# Shaping a nanobody against a (2Fe-2S)-binding protein

A cysteine, set in a strand between a glutamine and a lysine, marked the site on the target, a (2Fe-2S)-binding protein from Pseudomonadota. The binder was a nanobody (VHH) whose CDR3 loop lay along that strand. All structures and outcomes described here were predicted by computation, and none was measured.

Target sequence: MTKRTIVLMALAEVPVDRGRQCKVEGLDLALFRIGDAAYAIADSCPHQGASLANGKLQGALVSCPAHGLKFDVRTGCSSVSAELRTGNYPVRVIDGQIVLDIEEPQPQGVKEC

Starting binder: EVQLVESGGGVVQPGGSLRLSCAASGFTIGDYAMYWYRQAAGIERELIASISSDGRLLYVDSVKGRFTISRDNSENTMYLQMNSLRAEDTGLYYCAKNYIKYDPRTGIWIARIDVWGQGTLVTVSS

Modelled complex:
Amino acid sequence: MTKRTIVLMALAEVPVDRGRQCKVEGLDLALFRIGDAAYAIADSCPHQGASLANGKLQGALVSCPAHGLKFDVRTGCSSVSAELRTGNYPVRVIDGQIVLDIEEPQPQGVKEC
Amino acid sequence: EVQLVESGGGVVQPGGSLRLSCAASGFTIGDYAMYWYRQAAGIERELIASISSDGRLLYVDSVKGRFTISRDNSENTMYLQMNSLRAEDTGLYYCAKNYIKYDPRTGIWIARIDVWGQGTLVTVSS
Repeated sequence: MTKRTIVLMALAEVPVDRGRQCKVEGLDLALFRIGDAAYAIADSCPHQGASLANGKLQGALVSCPAHGLKFDVRTGCSSVSAELRTGNYPVRVIDGQIVLDIEEPQPQGVKEC
Repeated sequence: EVQLVESGGGVVQPGGSLRLSCAASGFTIGDYAMYWYRQAAGIERELIASISSDGRLLYVDSVKGRFTISRDNSENTMYLQMNSLRAEDTGLYYCAKNYIKYDPRTGIWIARIDVWGQGTLVTVSS
């Protein structure tokens, strides 16, 4: 089977002012919530690999804890450069729980910065 | 050894009911999130229902209101009660065990499906 859906955690388990680090089927993800919506990006900052889940989230922008670079958690895109990005992974919220569809491990945000 | 064994599949007419069982051995099902998936011929395996370790339920829209997931920790068994069955529900039904580990030293949450059953066939035919 090449596609499956996995329940990660309840939306309430995700902090409002930072992310939640999650390793799912070999993917290293940072999960964020904004209101009732959830977002997932690759946890590794492309600059030096620091965990984005541990950064401060203000609005939709998370600051990399190592160097302060900001990324839009909805897309994985840097606020300062279209070429500096992390991957994003579409997630859904079903019955208050964050759900990830895994077909093959691959980021989705590369196409739209 | 960790195993999941599904049973209760069969042939049923549209509108009928079936109850699937997923018997677990080698672990306590109440400690883990448990899933039901189904796979129709030529289609990828899809999640249809889950129950978390603390009892939170999830159903996808295609089965909501018709299927009920439950578990009996004393029997170490999970169930799927399927009512109002339709031809589109035909397929191979799998149970699966989530491996979830939160490491408080690192703050990392790990989630993966680590055990699958072999499946039980449900055929809904007119």

Residues are numbered sequentially along each chain, without an antibody scheme, and belong to the binder unless marked as the target's.

At the start, W109 of CDR3 rested against the target's cysteine, C22, while the loop formed backbone hydrogen bonds with target Q21, K23 and E25. CDR2 met target I94, D95 and Q97, and CDR1 and the framework lined the target strand from K3 to V7. Each mutant was made from the best design so far and compared with it.

## 1. L57I

The L57I form of the binder was predicted to grip the target less tightly. In CDR2, L57 had made a backbone hydrogen bond to target Q97, whereas the mutant could not be placed reliably. Isoleucine branches next to the backbone and may have suited the local conformation less well. The starting design stayed.

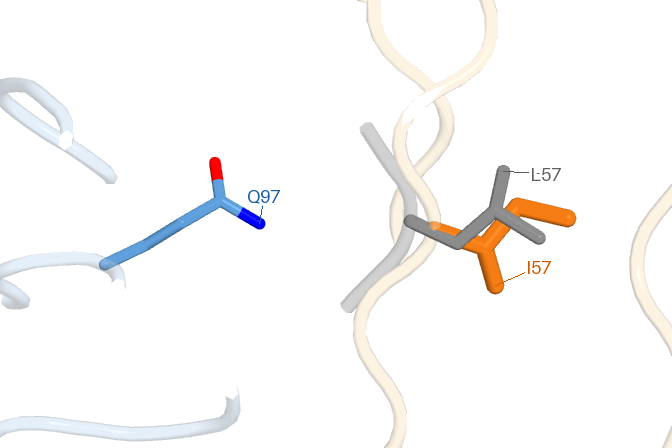
L57I near target Q97, with the old side chain in gray, the new one in orange and the target in blue. The close-ups each come from a single predicted structure, whose polar contacts are dashed; the text goes by what most predictions agree on, which may be fewer bonds.

## 2. Y35R

Relative to the starting design, Y35R seemed to disfavor complex formation in the prediction. Y35 of CDR1 had leaned on target I6 and V7 and hydrogen-bonded to the latter's backbone. Arginine gave no dependable pose, perhaps because its charge was a poor match for these nonpolar neighbors, and was dropped.

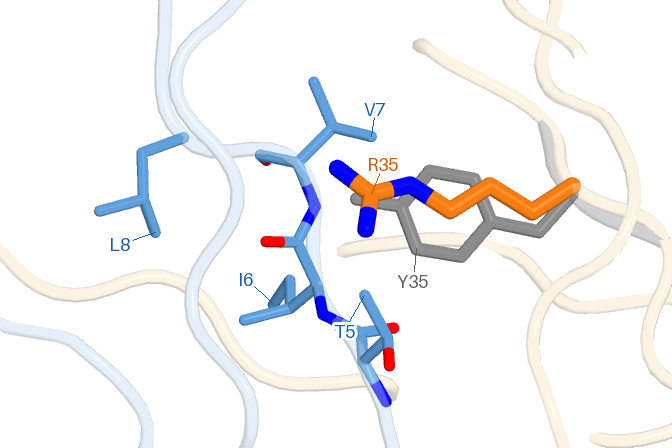
Y35R laid onto the earlier design's pose, beside target T5, I6, V7 and L8.

## 3. W109F

The W109F mutant was expected to bind more tightly than the starting design. In CDR3, phenylalanine kept tryptophan's packing against target M9 and C22 and its backbone pairing with target Q21 and K23. It also touched target E13 and R20, while framework E44 lost its salt bridge to target K3. The smaller ring may simply have fitted more easily. W109F was carried forward.

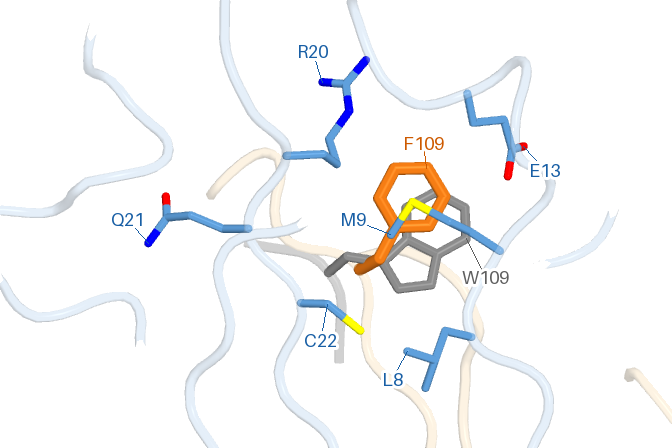
W109F among target M9, E13, R20 and C22.

## 4. A111V

With A111V, the binder's computed grip loosened. A111 of CDR3 had nestled against target I6, L8 and V24 while its backbone paired with target K23 and E25. The mutant's placement was uncertain, but a plausible reading was that two extra methyl groups crowded a spot where the backbones had to approach closely. Alanine was retained.

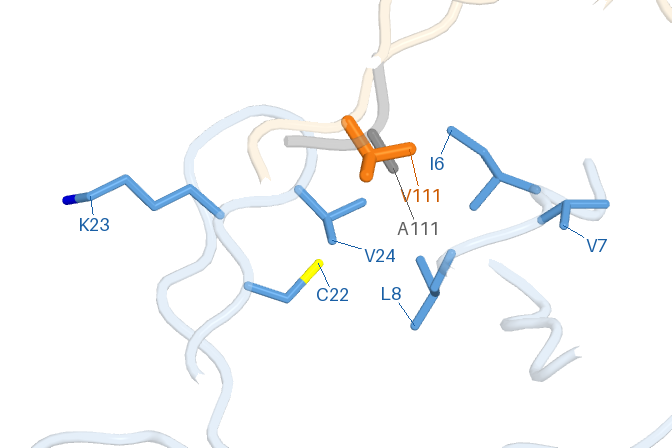
A111V with target I6, L8, K23 and V24.

## 5. R56K

Relative to the best design so far, R56K was predicted to disfavor the complex. R56 in CDR2 had formed a salt bridge with target E13, and no trustworthy arrangement emerged for lysine. Since both side chains are positive, charge alone could not explain the decline. Arginine stayed.

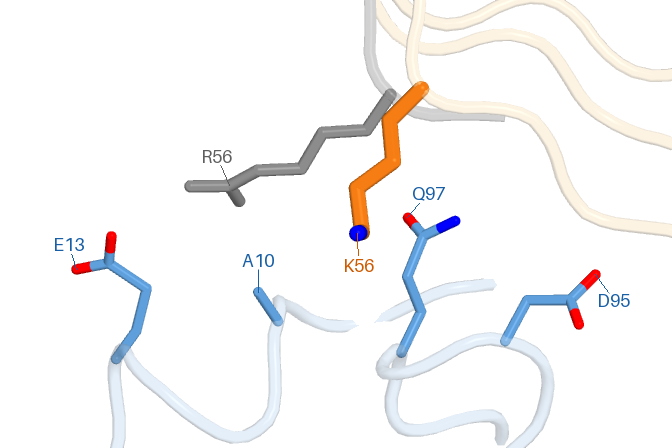
R56K near target A10, E13, D95 and Q97.

## 6. I108G

The I108G mutant was expected to bind far more weakly. I108 of CDR3 had covered target Q21, C22 and K23, and the glycine form had no well-defined pose. Glycine removes side-chain packing and frees the backbone, either of which could have unsettled the pairing next door. The mutation was discarded.

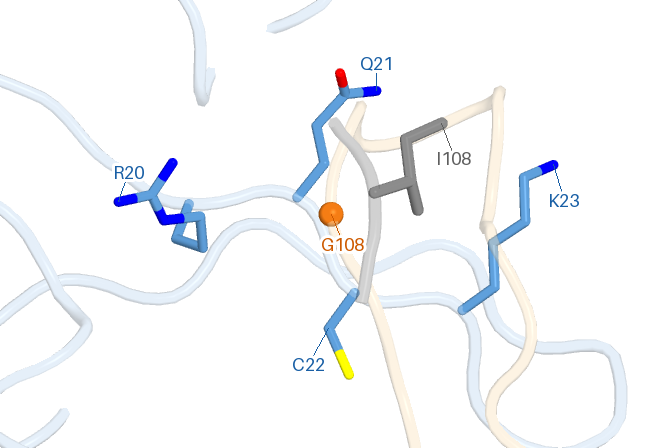
I108G overlaid on the earlier design's pose, with target R20, Q21, C22 and K23.

## 7. F109L

The F109L form gripped the target more tightly in the prediction. Leucine preserved the backbone pairing and the contacts with target M9 and C22, but traded target E13 and R20 for target L8. Elsewhere, L58 gained packing against target V7, and Y102 both touched and hydrogen-bonded to target R20. A compact aliphatic side chain apparently suited this nonpolar patch better than a ring. Leucine became part of the best design so far.

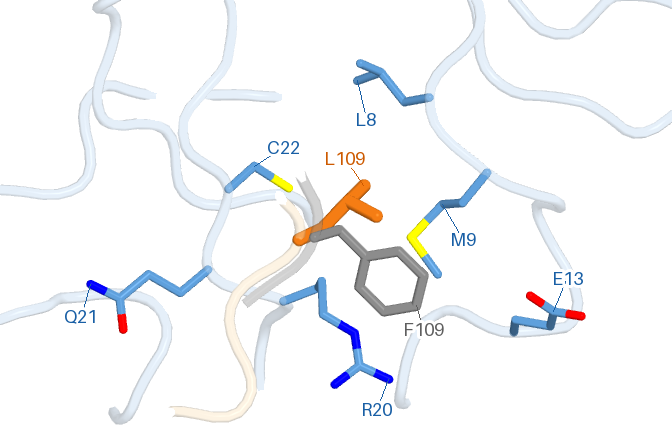
F109L among target L8, M9, E13, R20 and C22.

## 8. L109N

L109N seemed to disfavor the modelled complex strongly. Leucine had sat against target L8, M9 and C22, while the asparagine mutant could not be positioned with confidence. The two residues are similar in size, which suggested that the patch needed nonpolar surface and offered an amide little in return for shedding water. Leucine remained.

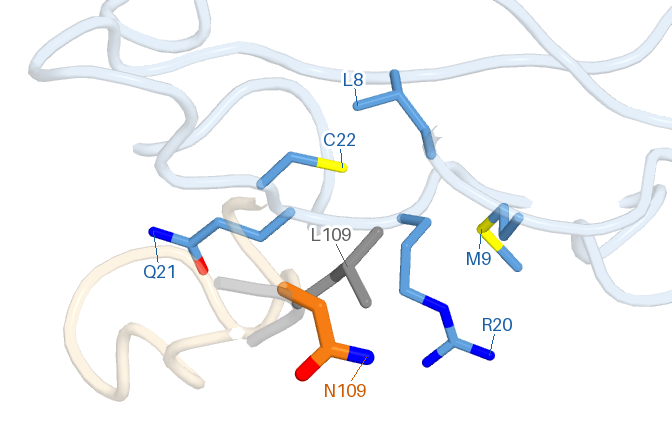
L109N laid onto the earlier design's pose, near target L8, M9 and C22.

## 9. R56Q

The R56Q mutant was expected to bind about as tightly as the best design so far. In this background, R56 only grazed target A10, E13 and Q97, and glutamine brushed just the last of these. With no salt bridge to lose, the positive charge appeared dispensable. The mutation offered no advantage and was not kept.

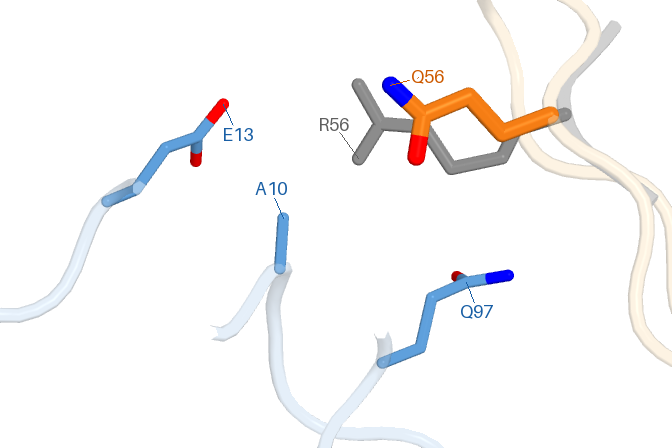
R56Q beside target A10, E13 and Q97.

## 10. I113D

The I113D form was predicted to hold the target far less tightly. I113 of CDR3 had packed against target R4 and I6, with a backbone hydrogen bond to target E25. Aspartate yielded no reliable pose. It probably sacrificed nonpolar packing and may also have been repelled by that glutamate. Isoleucine stayed.

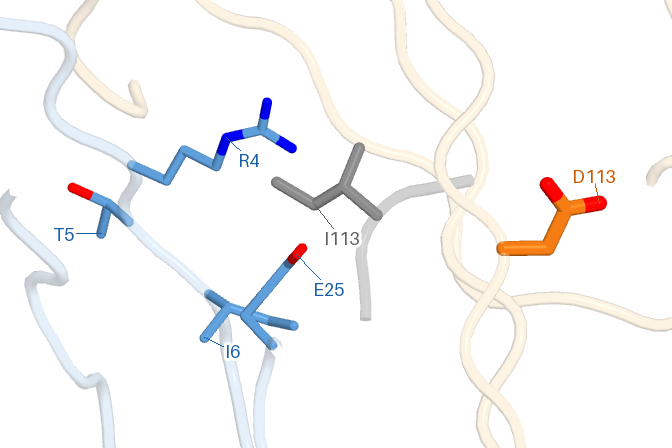
I113D overlaid on the earlier design's pose, with target R4, T5, I6 and E25.

## 11. I110T

Relative to the best design so far, I110T was computed to favor complex formation. Both the old and the new CDR3 residue only skimmed target K23, so the contacts did not explain the gain. Threonine keeps isoleucine's strand-friendly branching but is more polar, which might have suited a position so little engaged with the target. I110T was carried forward.

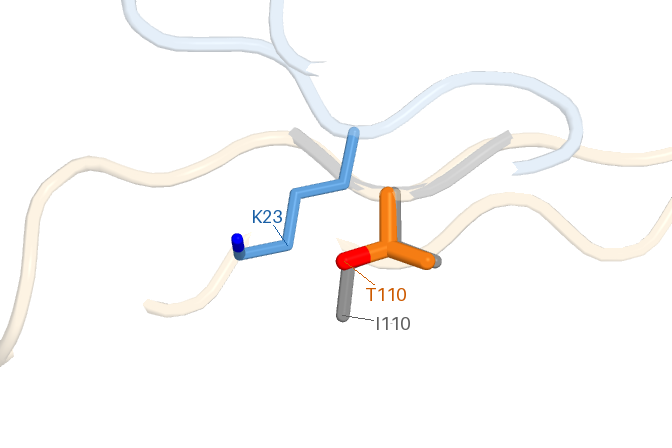
I110T next to target K23.

## 12. I100S

The I100S mutant was expected to bind roughly as tightly as the best design so far. I100 of CDR3 had touched target L8, whereas serine made no lasting contact. Packing also disappeared between N98 and target I6, L109 and target L8, and A111 and target V24. These contacts seemingly contributed little, a reminder that touching the target need not mean holding it. I100 was retained.

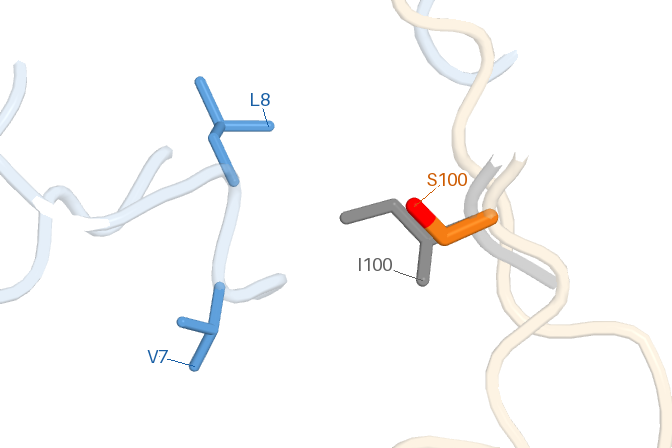
I100S beside target V7 and L8.

## 13. L57I

Tried again in the newer background, L57I loosened the predicted grip. This time the mutant had a defined pose, and isoleucine made the same backbone hydrogen bond to target Q97 as leucine. The preference for leucine thus held in both backgrounds, although the contacts gave no reason for it. L57 stayed.

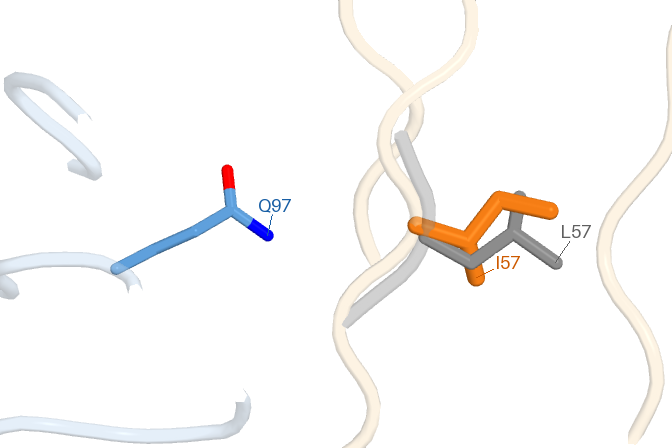
L57I alongside target Q97.

## 14. L109W

Restoring tryptophan with L109W was predicted to disfavor the complex strongly. The backbone pairing and the packing on target M9 and C22 survived, but the ring touched target E13 and R20 in place of target L8. L58 lost contact with target V7, as did N98 with target I6, and Y102 lost its hydrogen bond to target R20.

Phenylalanine had made the same contacts as this tryptophan, so size and shape seemed the likelier basis for the order of leucine, then phenylalanine, then tryptophan. Leucine was kept.

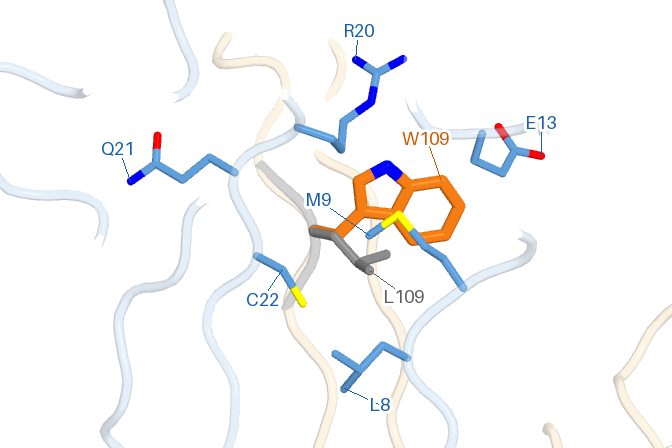
L109W among target L8, M9, E13, R20 and C22.

## 15. I113R

The I113R mutant was expected to bind much more weakly. I113 had rested on target I6 and bonded through its backbone to target E25. Arginine might in principle have paired with that glutamate, yet no convincing pose emerged. Both charges had now fared badly here, pointing to lost nonpolar packing as the shared cause. The mutation was dropped.

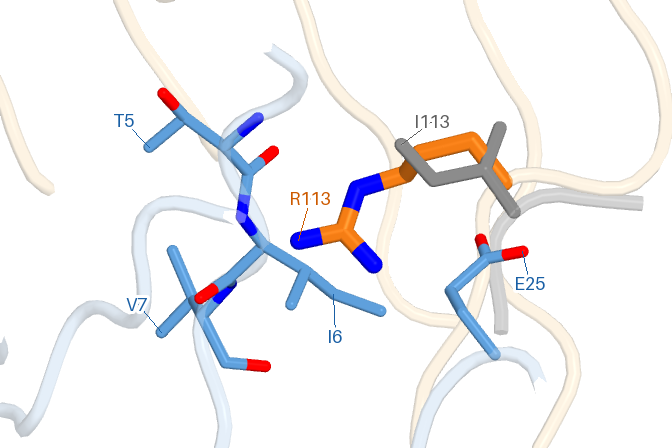
I113R laid onto the earlier design's pose, near target T5, I6, V7 and E25.

## 16. Y35I

The Y35I form was modelled as gripping the target more tightly. Isoleucine still packed against target V7 but gave up tyrosine's hydrogen bond to that residue's backbone and its contact with target I6. N98 of CDR3 now bonded to the target V7 backbone instead of touching target I6, and framework W116 gained packing on target R4. The L58 contact with target V7 and the Y102 hydrogen bond to target R20 were lost.

A smaller nonpolar residue may have let N98 take over the backbone bond without introducing the charge that arginine had brought. Y35I was carried forward.

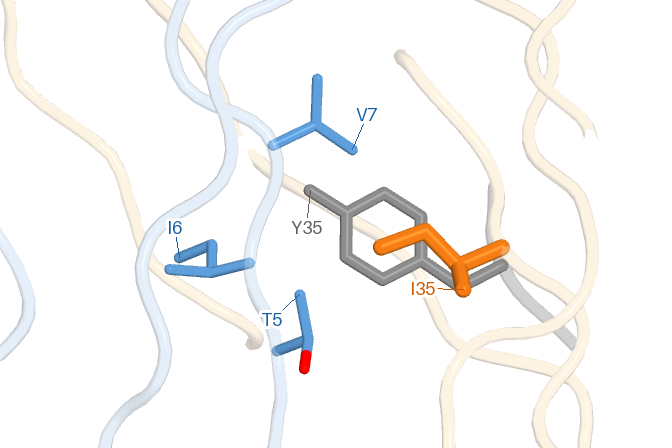
Y35I beside target T5, I6 and V7.

## 17. L58Y

Relative to the best design so far, L58Y seemed to disfavor the predicted complex greatly. L58 in CDR2 had lain against target I94 and Q97, whereas tyrosine met target D95 and Q97. V60 picked up target I94 and Y102 regained its hydrogen bond to target R20, but L57 lost its backbone bond to target Q97. The larger ring may have pushed CDR2 out of alignment. Leucine was retained.

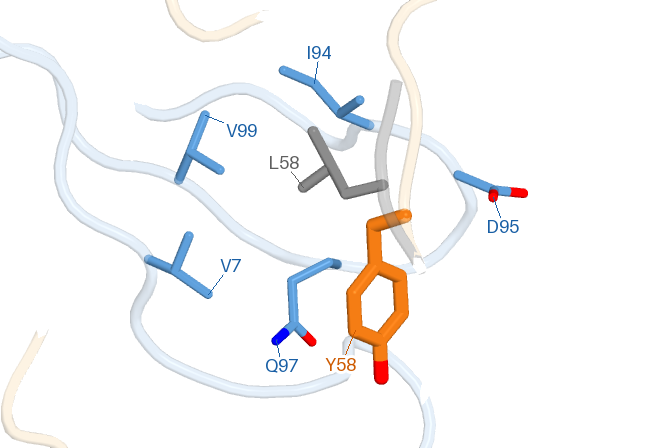
L58Y among target V7, I94, D95, Q97 and V99.

## The final design and what this target wanted

The best design overall carried Y35I+W109L+I110T. It was predicted to bind far better than the start, and its interface was modelled with confidence.

Final binder: EVQLVESGGGVVQPGGSLRLSCAASGFTIGDYAMIWYRQAAGIERELIASISSDGRLLYVDSVKGRFTISRDNSENTMYLQMNSLRAEDTGLYYCAKNYIKYDPRTGILTARIDVWGQGTLVTVSS

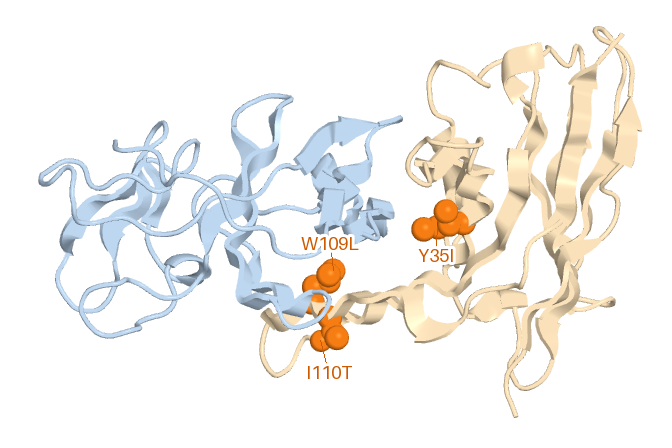
The whole final complex, with the target in pale blue, the binder in pale orange and the side chains that differ from the start as orange spheres.

The predictions favored a CDR3 that paired its backbone, through positions 109 and 111, with target Q21, K23 and E25, supported by closely fitting nonpolar side chains. That meant isoleucine at 108, leucine at 109 against target M9 and C22, a small alanine at 111 against target V24, and isoleucine at 113 against target I6. At the lightly engaged position 110, threonine was preferred to isoleucine.

Beside that loop, they favored isoleucine at 35 against target V7, with N98 supplying a hydrogen bond, and leucines at 57 and 58 by target Q97. Y37 bonded to target T5, and Y59 and K64 engaged target D95, though none of these was varied. Position 100 tolerated serine, and position 56 tolerated glutamine, although lysine had fared worse in an earlier background.

The changes to avoid, by these predictions, were charge at 113, arginine at 35, glycine at 108, a polar amide or bulky ring at 109, tyrosine at 58, and branching next to the backbone at 57 or 111.